# A helical minibinder against a Hyphomonas NTF2 family protein

The target is a nuclear transport factor 2 (NTF2) family protein from Hyphomonas. Its site is assembled from helices, strands and loops, and mixes aliphatic and aromatic side chains with polar and charged groups.

Target sequence: MSLVRFSAIAATATFCFALLTPSACAETDVTERYLEHYLSGDIAGLAPYMSETIHFHDSVSWFDGKEAVLEGLTQVFADIPDISFEESTRYRSGHDTLVDGILIFDNAGRALGVPGRVFHFEMPFAVSLREVDGKIVSHVDFVDGPTFMTQFEAQLEAEH

Starting binder sequence: MSKKEIRELEKSAKALKRIYKRLVEGAEEEGASDLVEDLLEEVKEKIEKVEEMDFDEENADEIDDILNDISNLLFAVIINQ

Predicted structure:
Amino acid sequence: MSLVRFSAIAATATFCFALLTPSACAETDVTERYLEHYLSGDIAGLAPYMSETIHFHDSVSWFDGKEAVLEGLTQVFADIPDISFEESTRYRSGHDTLVDGILIFDNAGRALGVPGRVFHFEMPFAVSLREVDGKIVSHVDFVDGPTFMTQFEAQLEAEH
Amino acid sequence: MSKKEIRELEKSAKALKRIYKRLVEGAEEEGASDLVEDLLEEVKEKIEKVEEMDFDEENADEIDDILNDISNLLFAVIINQ
Repeated sequence: MSLVRFSAIAATATFCFALLTPSACAETDVTERYLEHYLSGDIAGLAPYMSETIHFHDSVSWFDGKEAVLEGLTQVFADIPDISFEESTRYRSGHDTLVDGILIFDNAGRALGVPGRVFHFEMPFAVSLREVDGKIVSHVDFVDGPTFMTQFEAQLEAEH
Repeated sequence: MSKKEIRELEKSAKALKRIYKRLVEGAEEEGASDLVEDLLEEVKEKIEKVEEMDFDEENADEIDDILNDISNLLFAVIINQ
């Protein structure tokens, strides 16, 4: 890269960082980064954005503390190799963010009691996050068990 | 609630019981955590409660609530197995 092109690129990059206002970048980056990692299934990538005292639950699983949340979520996603999210709505008020949409994933059949098969799901899903002092302190998942079971049963019947 | 909707509740209850039985068999063959065992026991109790109820307009809302609980508990079994 020539010295002139490198200087222009550096000035542009510095300009973008400096002119994106430190306040705006700092306040929106943590929740946005956390969501990008989570909704793409990158559980290890959550770690920099978690409070040491983060609390997670999804109505039946409760993890307290960063280590426990990372271990618990890693185990949950172990059988979900492909995940994506089609966002429908996002609400942000103060320290809280709620995102809802459709979670699209495949699930290995071992955990479903049908080893050797893979099942496909497209289900309503929402995530509520609370950010305090630049870290995520609360993460709540809202899942649709009835829709999951309906899709599972339909796939079981189709194979017979 | 209509007769059609009550028939859908019966169908859902049967489907959830079939899924429950598969998950019990999987847990027995591969082992299950204390959490998974407790969840499956709670599902069993709710299935038994629904099976003792009449599927009619008077009970339909309560049955629907219990079946939704069963669905969410079975989902929790799956993600923790």

The 81-residue binder initially meets the site with helices 1 and 3. Helix 1 lies along the target helix bearing M149, F152 and E153, while helix 3 reaches target V60, V76, A111 and F148. All structures and outcomes described here are computed, and none rests on a measurement. Each variant is built on the best design so far, called the reference, and compared with it. Residues belong to the binder unless marked as the target's.

## Helices 1 and 3 at the site

Incorporating A15M is predicted to leave affinity about the same. On helix 1, alanine touches target E153, and the longer methionine also reaches target M149 and T150. Elsewhere, I78 gains contact with target M149 while N68 loses target P146. The wider reach brings no evident net benefit, and the starting design remains the reference.

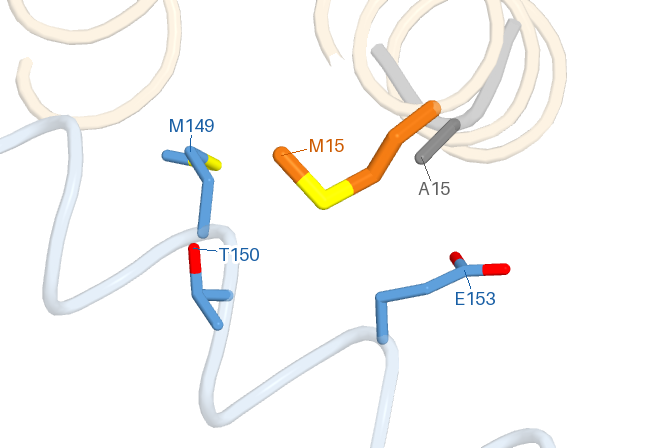
A15M, with the old side chain in gray, the new one in orange, and target M149, T150 and E153 in blue. Throughout, dashed lines are the polar contacts of just the one model drawn; the text follows the consensus of the predictions, so the two can differ.

N80H probably improves binding, according to the prediction. Near the end of helix 3, asparagine only grazes target S61 and Q75. Histidine forms a hydrogen bond to target S61 and rests against target F63. A ring that is both polar and aromatic plausibly suits this pairing of a hydroxyl and a phenyl group. N80H is carried forward.

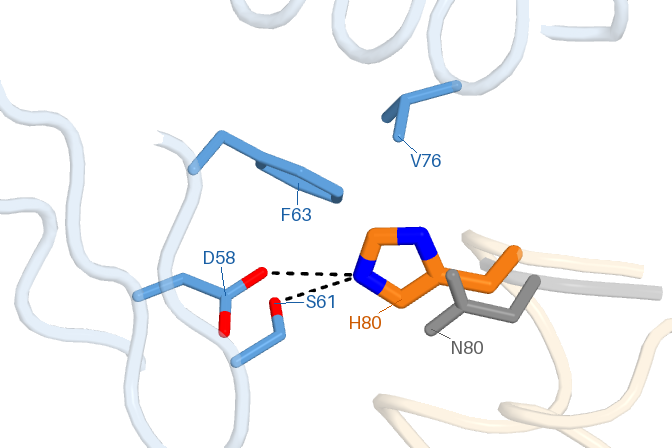
N80H among target D58, S61, F63 and V76.

Predicted binding after L74I is far worse than that of the reference. L74, on helix 3, lies against target M149, but the isoleucine variant cannot be placed on the target with confidence. The two side chains are isomers, which suggests a problem of shape: isoleucine branches next to the backbone and may fit this helical position poorly. Leucine stays.

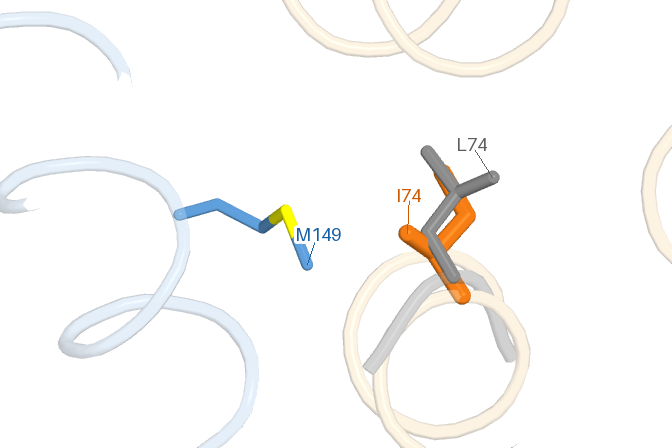
L74I beside target M149.

If N72L is made, the binder is expected to bind the target less well. The amide of N72 forms a hydrogen bond to the backbone of target G145. Leucine touches target V143 instead and has no polar group to offer. The nonpolar contact apparently does not repay the lost bond, and asparagine is retained.

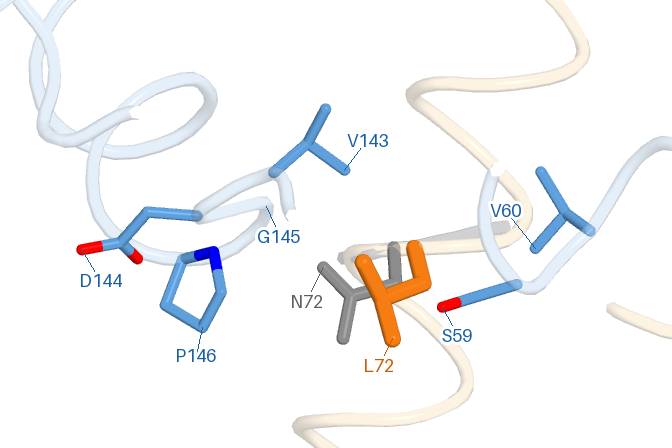
N72L with target S59, V60 and V143 through P146.

## Around target A111, L112 and F148

Incorporating A15M+I78V is predicted to boost affinity. M15 again extends from target E153 to M149 and T150. On helix 3, valine keeps the contacts that isoleucine makes with target A111, L112 and F148, despite being one carbon smaller, and R22 gains target F152. A larger side chain on one helix and a smaller one on the other may settle together better. However, I78V is not tested alone and the reference now includes H80, so the credit cannot be divided. Both mutations are kept.

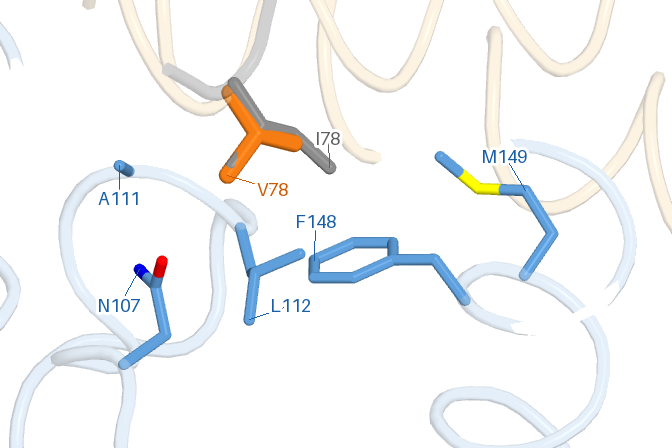
I78V with target N107, A111, L112, F148 and M149.

L23N probably impairs binding severely, by the computed comparison. L23 on helix 1 makes a hydrophobic contact with target L112. With asparagine there is no reliable bound arrangement to inspect. A likely explanation is that an amide is costly to remove from water and finds no polar partner in a leucine side chain. The reference is unchanged.

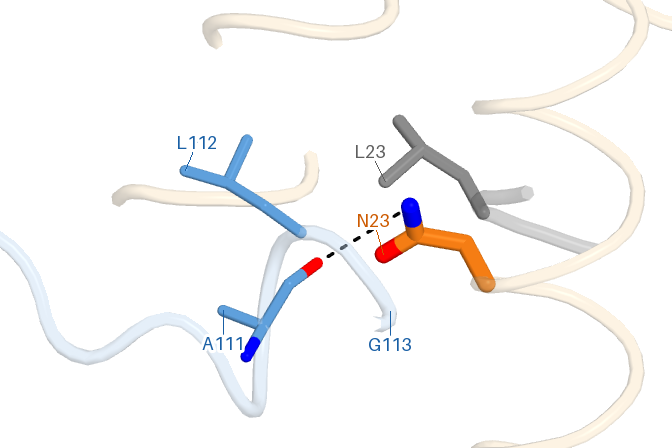
L23N near target A111, L112 and G113.

Modelled binding after L23I+Q81W is worse than that of the reference. I23 still meets target L112, and W81 still meets target A111, but the backbone hydrogen bond linking Q81 to target R110 disappears. R22 also loses target G113 and F152, and V78 loses target A111. This part of the interface seems to loosen, through either mutation or both, and neither is kept.

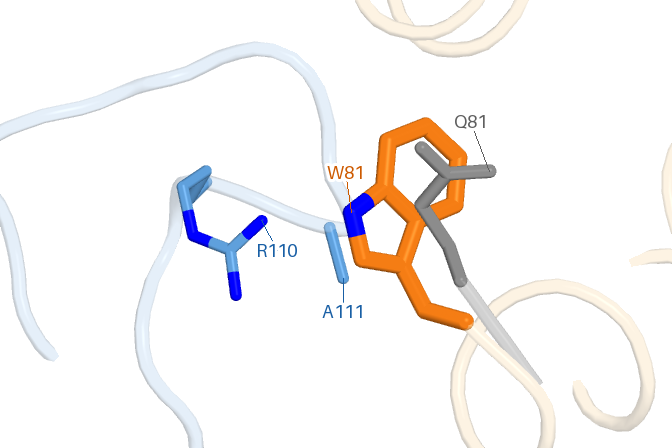
Q81W beside target R110 and A111.

If F75W is made, weaker binding is predicted. F75 projects from helix 3 into a hydrophobic cluster of target M123, V143 and F148. Tryptophan keeps the latter two but loses target M123. The larger indole may be unable to sit where the phenyl ring does, so that added bulk buys a poorer fit. F75 remains.

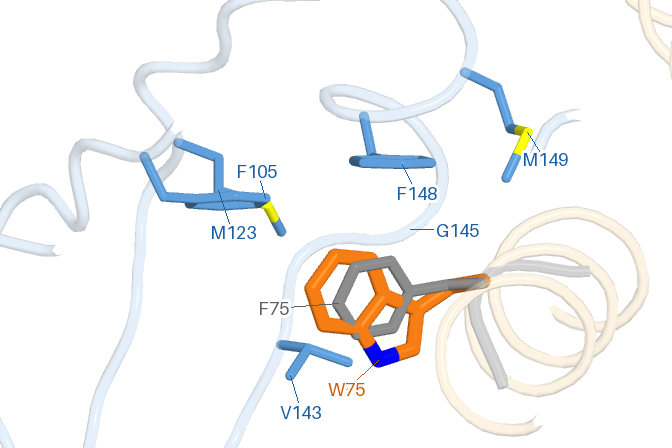
F75W among target F105, M123, V143, G145, F148 and M149.

## The surface near target V60 and V76

Incorporating E30N+H80F is expected to reduce affinity sharply. E30 on helix 1 forms a salt bridge with target R110, which the shorter, neutral asparagine scarcely reaches. F80 lies against target S61, F63 and V76 and makes a backbone hydrogen bond with target Q75, but gives up the histidine's hydrogen bond to target S61. R22 also loses target G113. The polar losses plausibly outweigh the new contacts, though the share of each mutation is unknown. The pair is dropped.

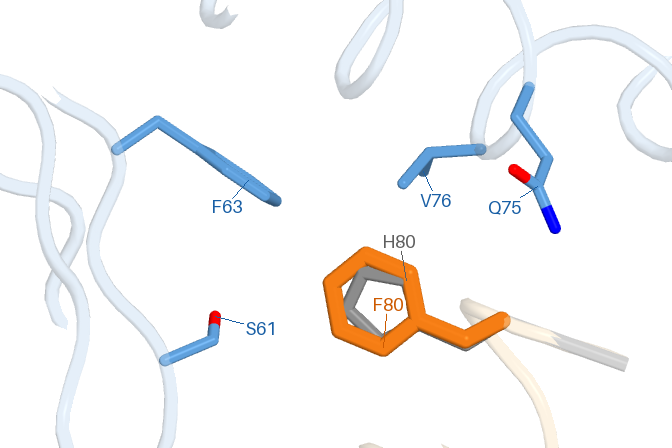
H80F with target S61, F63, Q75 and V76.

I79M probably improves binding in the modelled complex. Both isoleucine and methionine rest on target V76, so the contacts alone do not explain the gain. An unbranched, flexible side chain may adapt better to that surface, and methionine generally sits well in a helix. M79 joins the reference.

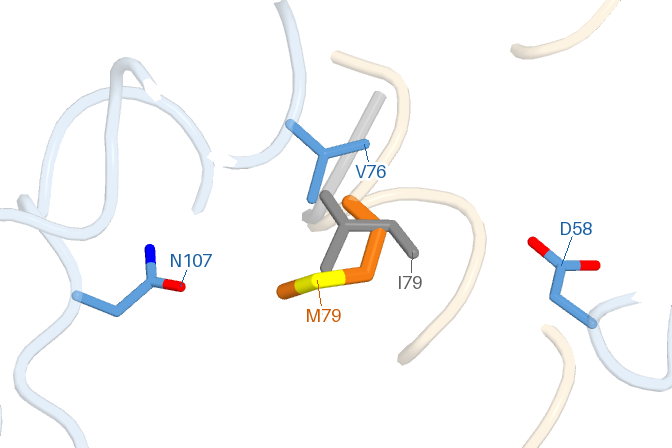
I79M near target D58, V76 and N107.

Computed binding after A76I falls below that of the reference. The small alanine on helix 3 touches target V60. Isoleucine keeps that contact and reaches target D58, while H80 picks up target V76. More contact need not mean a better fit: a bulky nonpolar group may crowd the target loop or shield its aspartate from water. Alanine is retained.

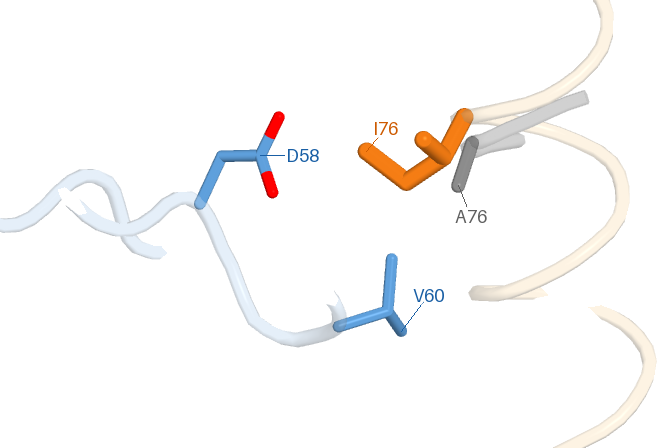
A76I against target D58 and V60.

If E42R+S71A is made, the binder is predicted to bind about equally well. E42 on helix 2 has no lasting contact with the target, whereas arginine forms a hydrogen bond to the backbone of target V60. A71 lies on target G145 and P146 just as serine does, and A76 loses its contact with target V60. Gain and loss may cancel, and the variant is not adopted.

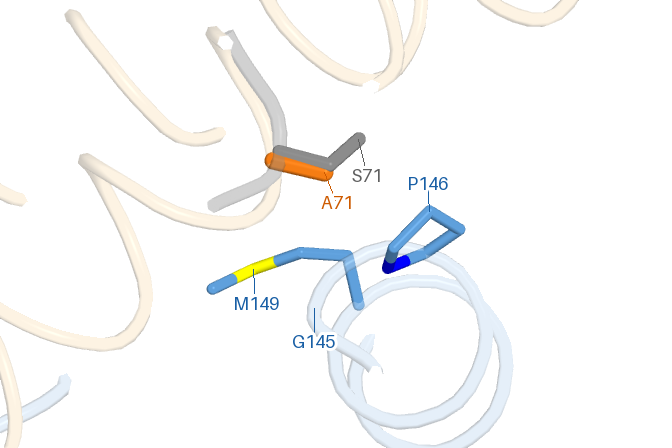
S71A with target G145, P146 and M149.

## The binder's C-terminus and the target helix from G145 to L156

Incorporating R22L+Q81L is predicted to reduce affinity greatly. Although charged at its tip, R22 serves here as a long packing surface across target G113, V114, F152 and L156. Leucine keeps only target V114 and L156. At the C-terminus, L81 loses the backbone hydrogen bond with target R110 and hardly meets target A111. F75 gains target G145, but M15 loses target T150 and V78 loses target A111. Both leucines appear to cover the site less well, so either could be responsible. Neither is carried forward.

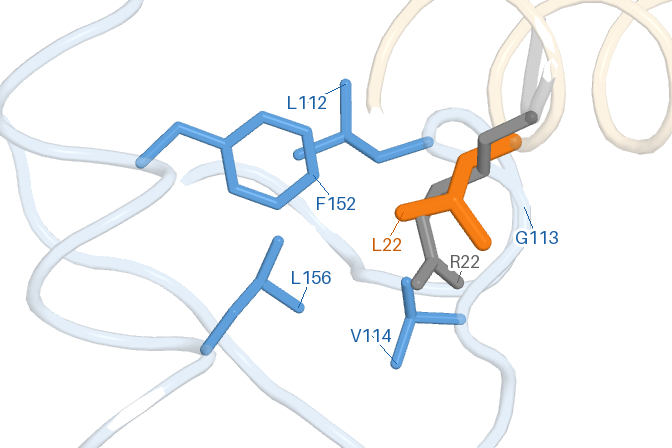
R22L among target L112, G113, V114, F152 and L156.

L74F+Q81K probably impairs binding, and by a large predicted margin. In the reference, L74 meets target M149, while Q81 touches target A111 and has its backbone hydrogen bond with target R110. The variant yields no trustworthy placement, leaving its contacts unknown. A bulky ring at position 74 and a positive charge near target R110 are both possible liabilities, and the pair is set aside.

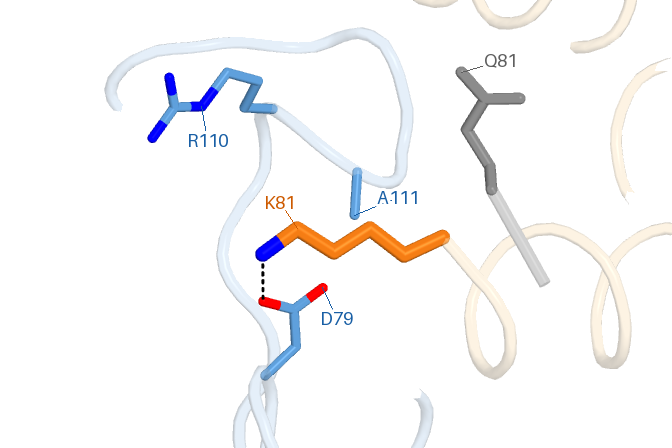
Q81K near target D79, R110 and A111.

Predicted binding after L74F alone is far worse than that of the reference, so this mutation suffices for a large loss without Q81K. Phenylalanine still touches target M149, but M15 loses target M149 and T150, and R18 loses its salt bridge to target E153. New contacts of N68 with target P146 and H80 with target V76 do not compensate. The ring may push helix 1 away from the target helix. Together with L74I, this suggests that the position depends on the particular shape of leucine, which is retained.

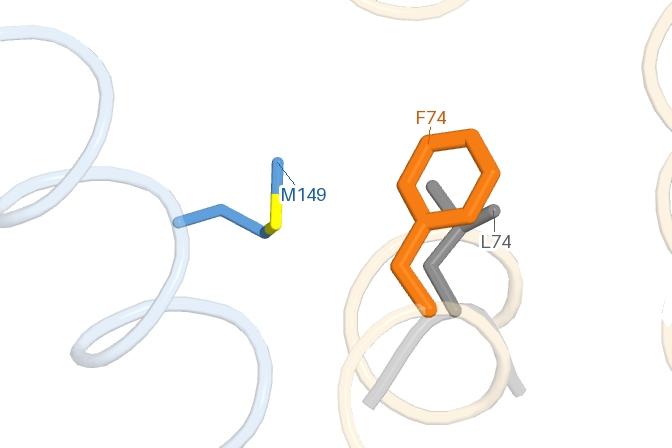
L74F beside target M149.

If E45D+S71A is made, the binder is expected to bind the target better. Neither glutamate nor aspartate at position 45, on helix 2, keeps up a contact with the target, and A71 preserves the contacts of serine with target G145 and P146. The contacts therefore leave the gain unexplained. Alanine favors helices and has no hydroxyl to bury, but S71A brings no net benefit when paired with E42R, so it cannot take the credit alone. Both mutations enter the reference.

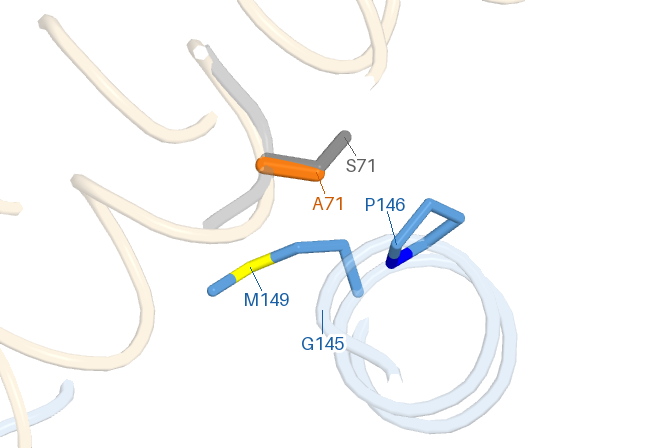
S71A near target G145, P146 and M149.

Incorporating A71P+L73Q is predicted to lower affinity steeply. Proline still meets target G145 and P146, but it lacks the backbone amide hydrogen that a regular helix uses. L73 rests on target V60, which the polar glutamine only brushes. Contacts shift elsewhere too: R22 trades target G113 for L156, L39 gains target V60, M15 loses target T150, and L35 loses target F63. A distorted helix 3, a lost hydrophobic contact or both could account for the result. The variant is rejected.

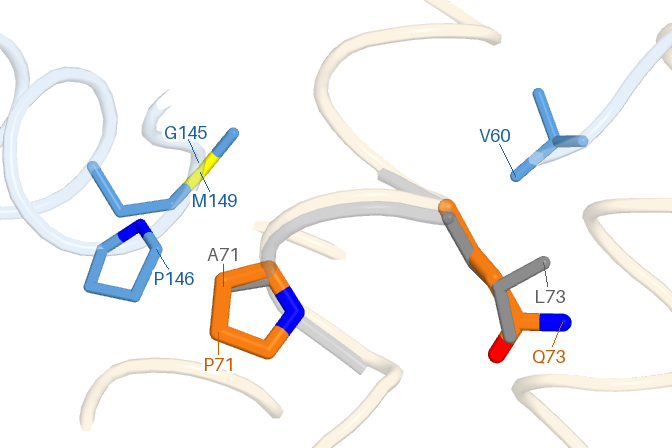
A71P+L73Q with target V60, G145, P146 and M149.

## The interface as a whole

The best design carries A15M+E45D+S71A+I78V+I79M+N80H. It is predicted to bind far better than the starting design, and its interface is modelled with confidence.

Final binder sequence: MSKKEIRELEKSAKMLKRIYKRLVEGAEEEGASDLVEDLLEEVKDKIEKVEEMDFDEENADEIDDILNDIANLLFAVVMHQ

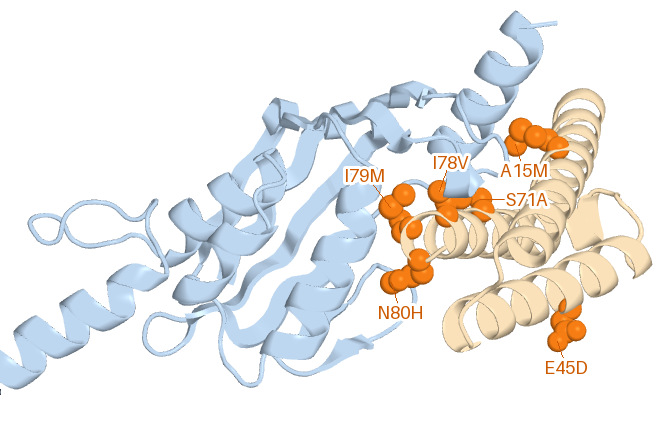
The final complex, with the target in pale blue, the binder in pale orange, and side chains that differ from the start as orange spheres.

The predictions favor a closely fitted hydrophobic face on helix 3. This means leucine at 74 against target M149, phenylalanine at 75 among target M123, V143 and F148, and methionine at 79 on target V76. L73 and a small A76 cover target V60. On helix 1, L23 meets target L112, the long R22 spans target L112 to V114 and F152, and the unvaried L16 and I19 lie on target M149. M15 with V78, and D45 with A71, are supported only as pairs.

Around this face, the predictions favor keeping polar partners: N72 for the backbone of target G145, and histidine at 80, which in the final model touches target F63 and directs its hydrogen bond to target D58 instead of S61. Less direct evidence supports E30 and Q81 at target R110, and R18 at target E153. The changes to avoid are extra bulk at 74, 75 or 76, branching next to the backbone at 74, a polar residue at 23, and probably proline within helix 3. Where a side chain already makes a hydrogen bond or salt bridge, the predictions favor keeping it over substituting a nonpolar one.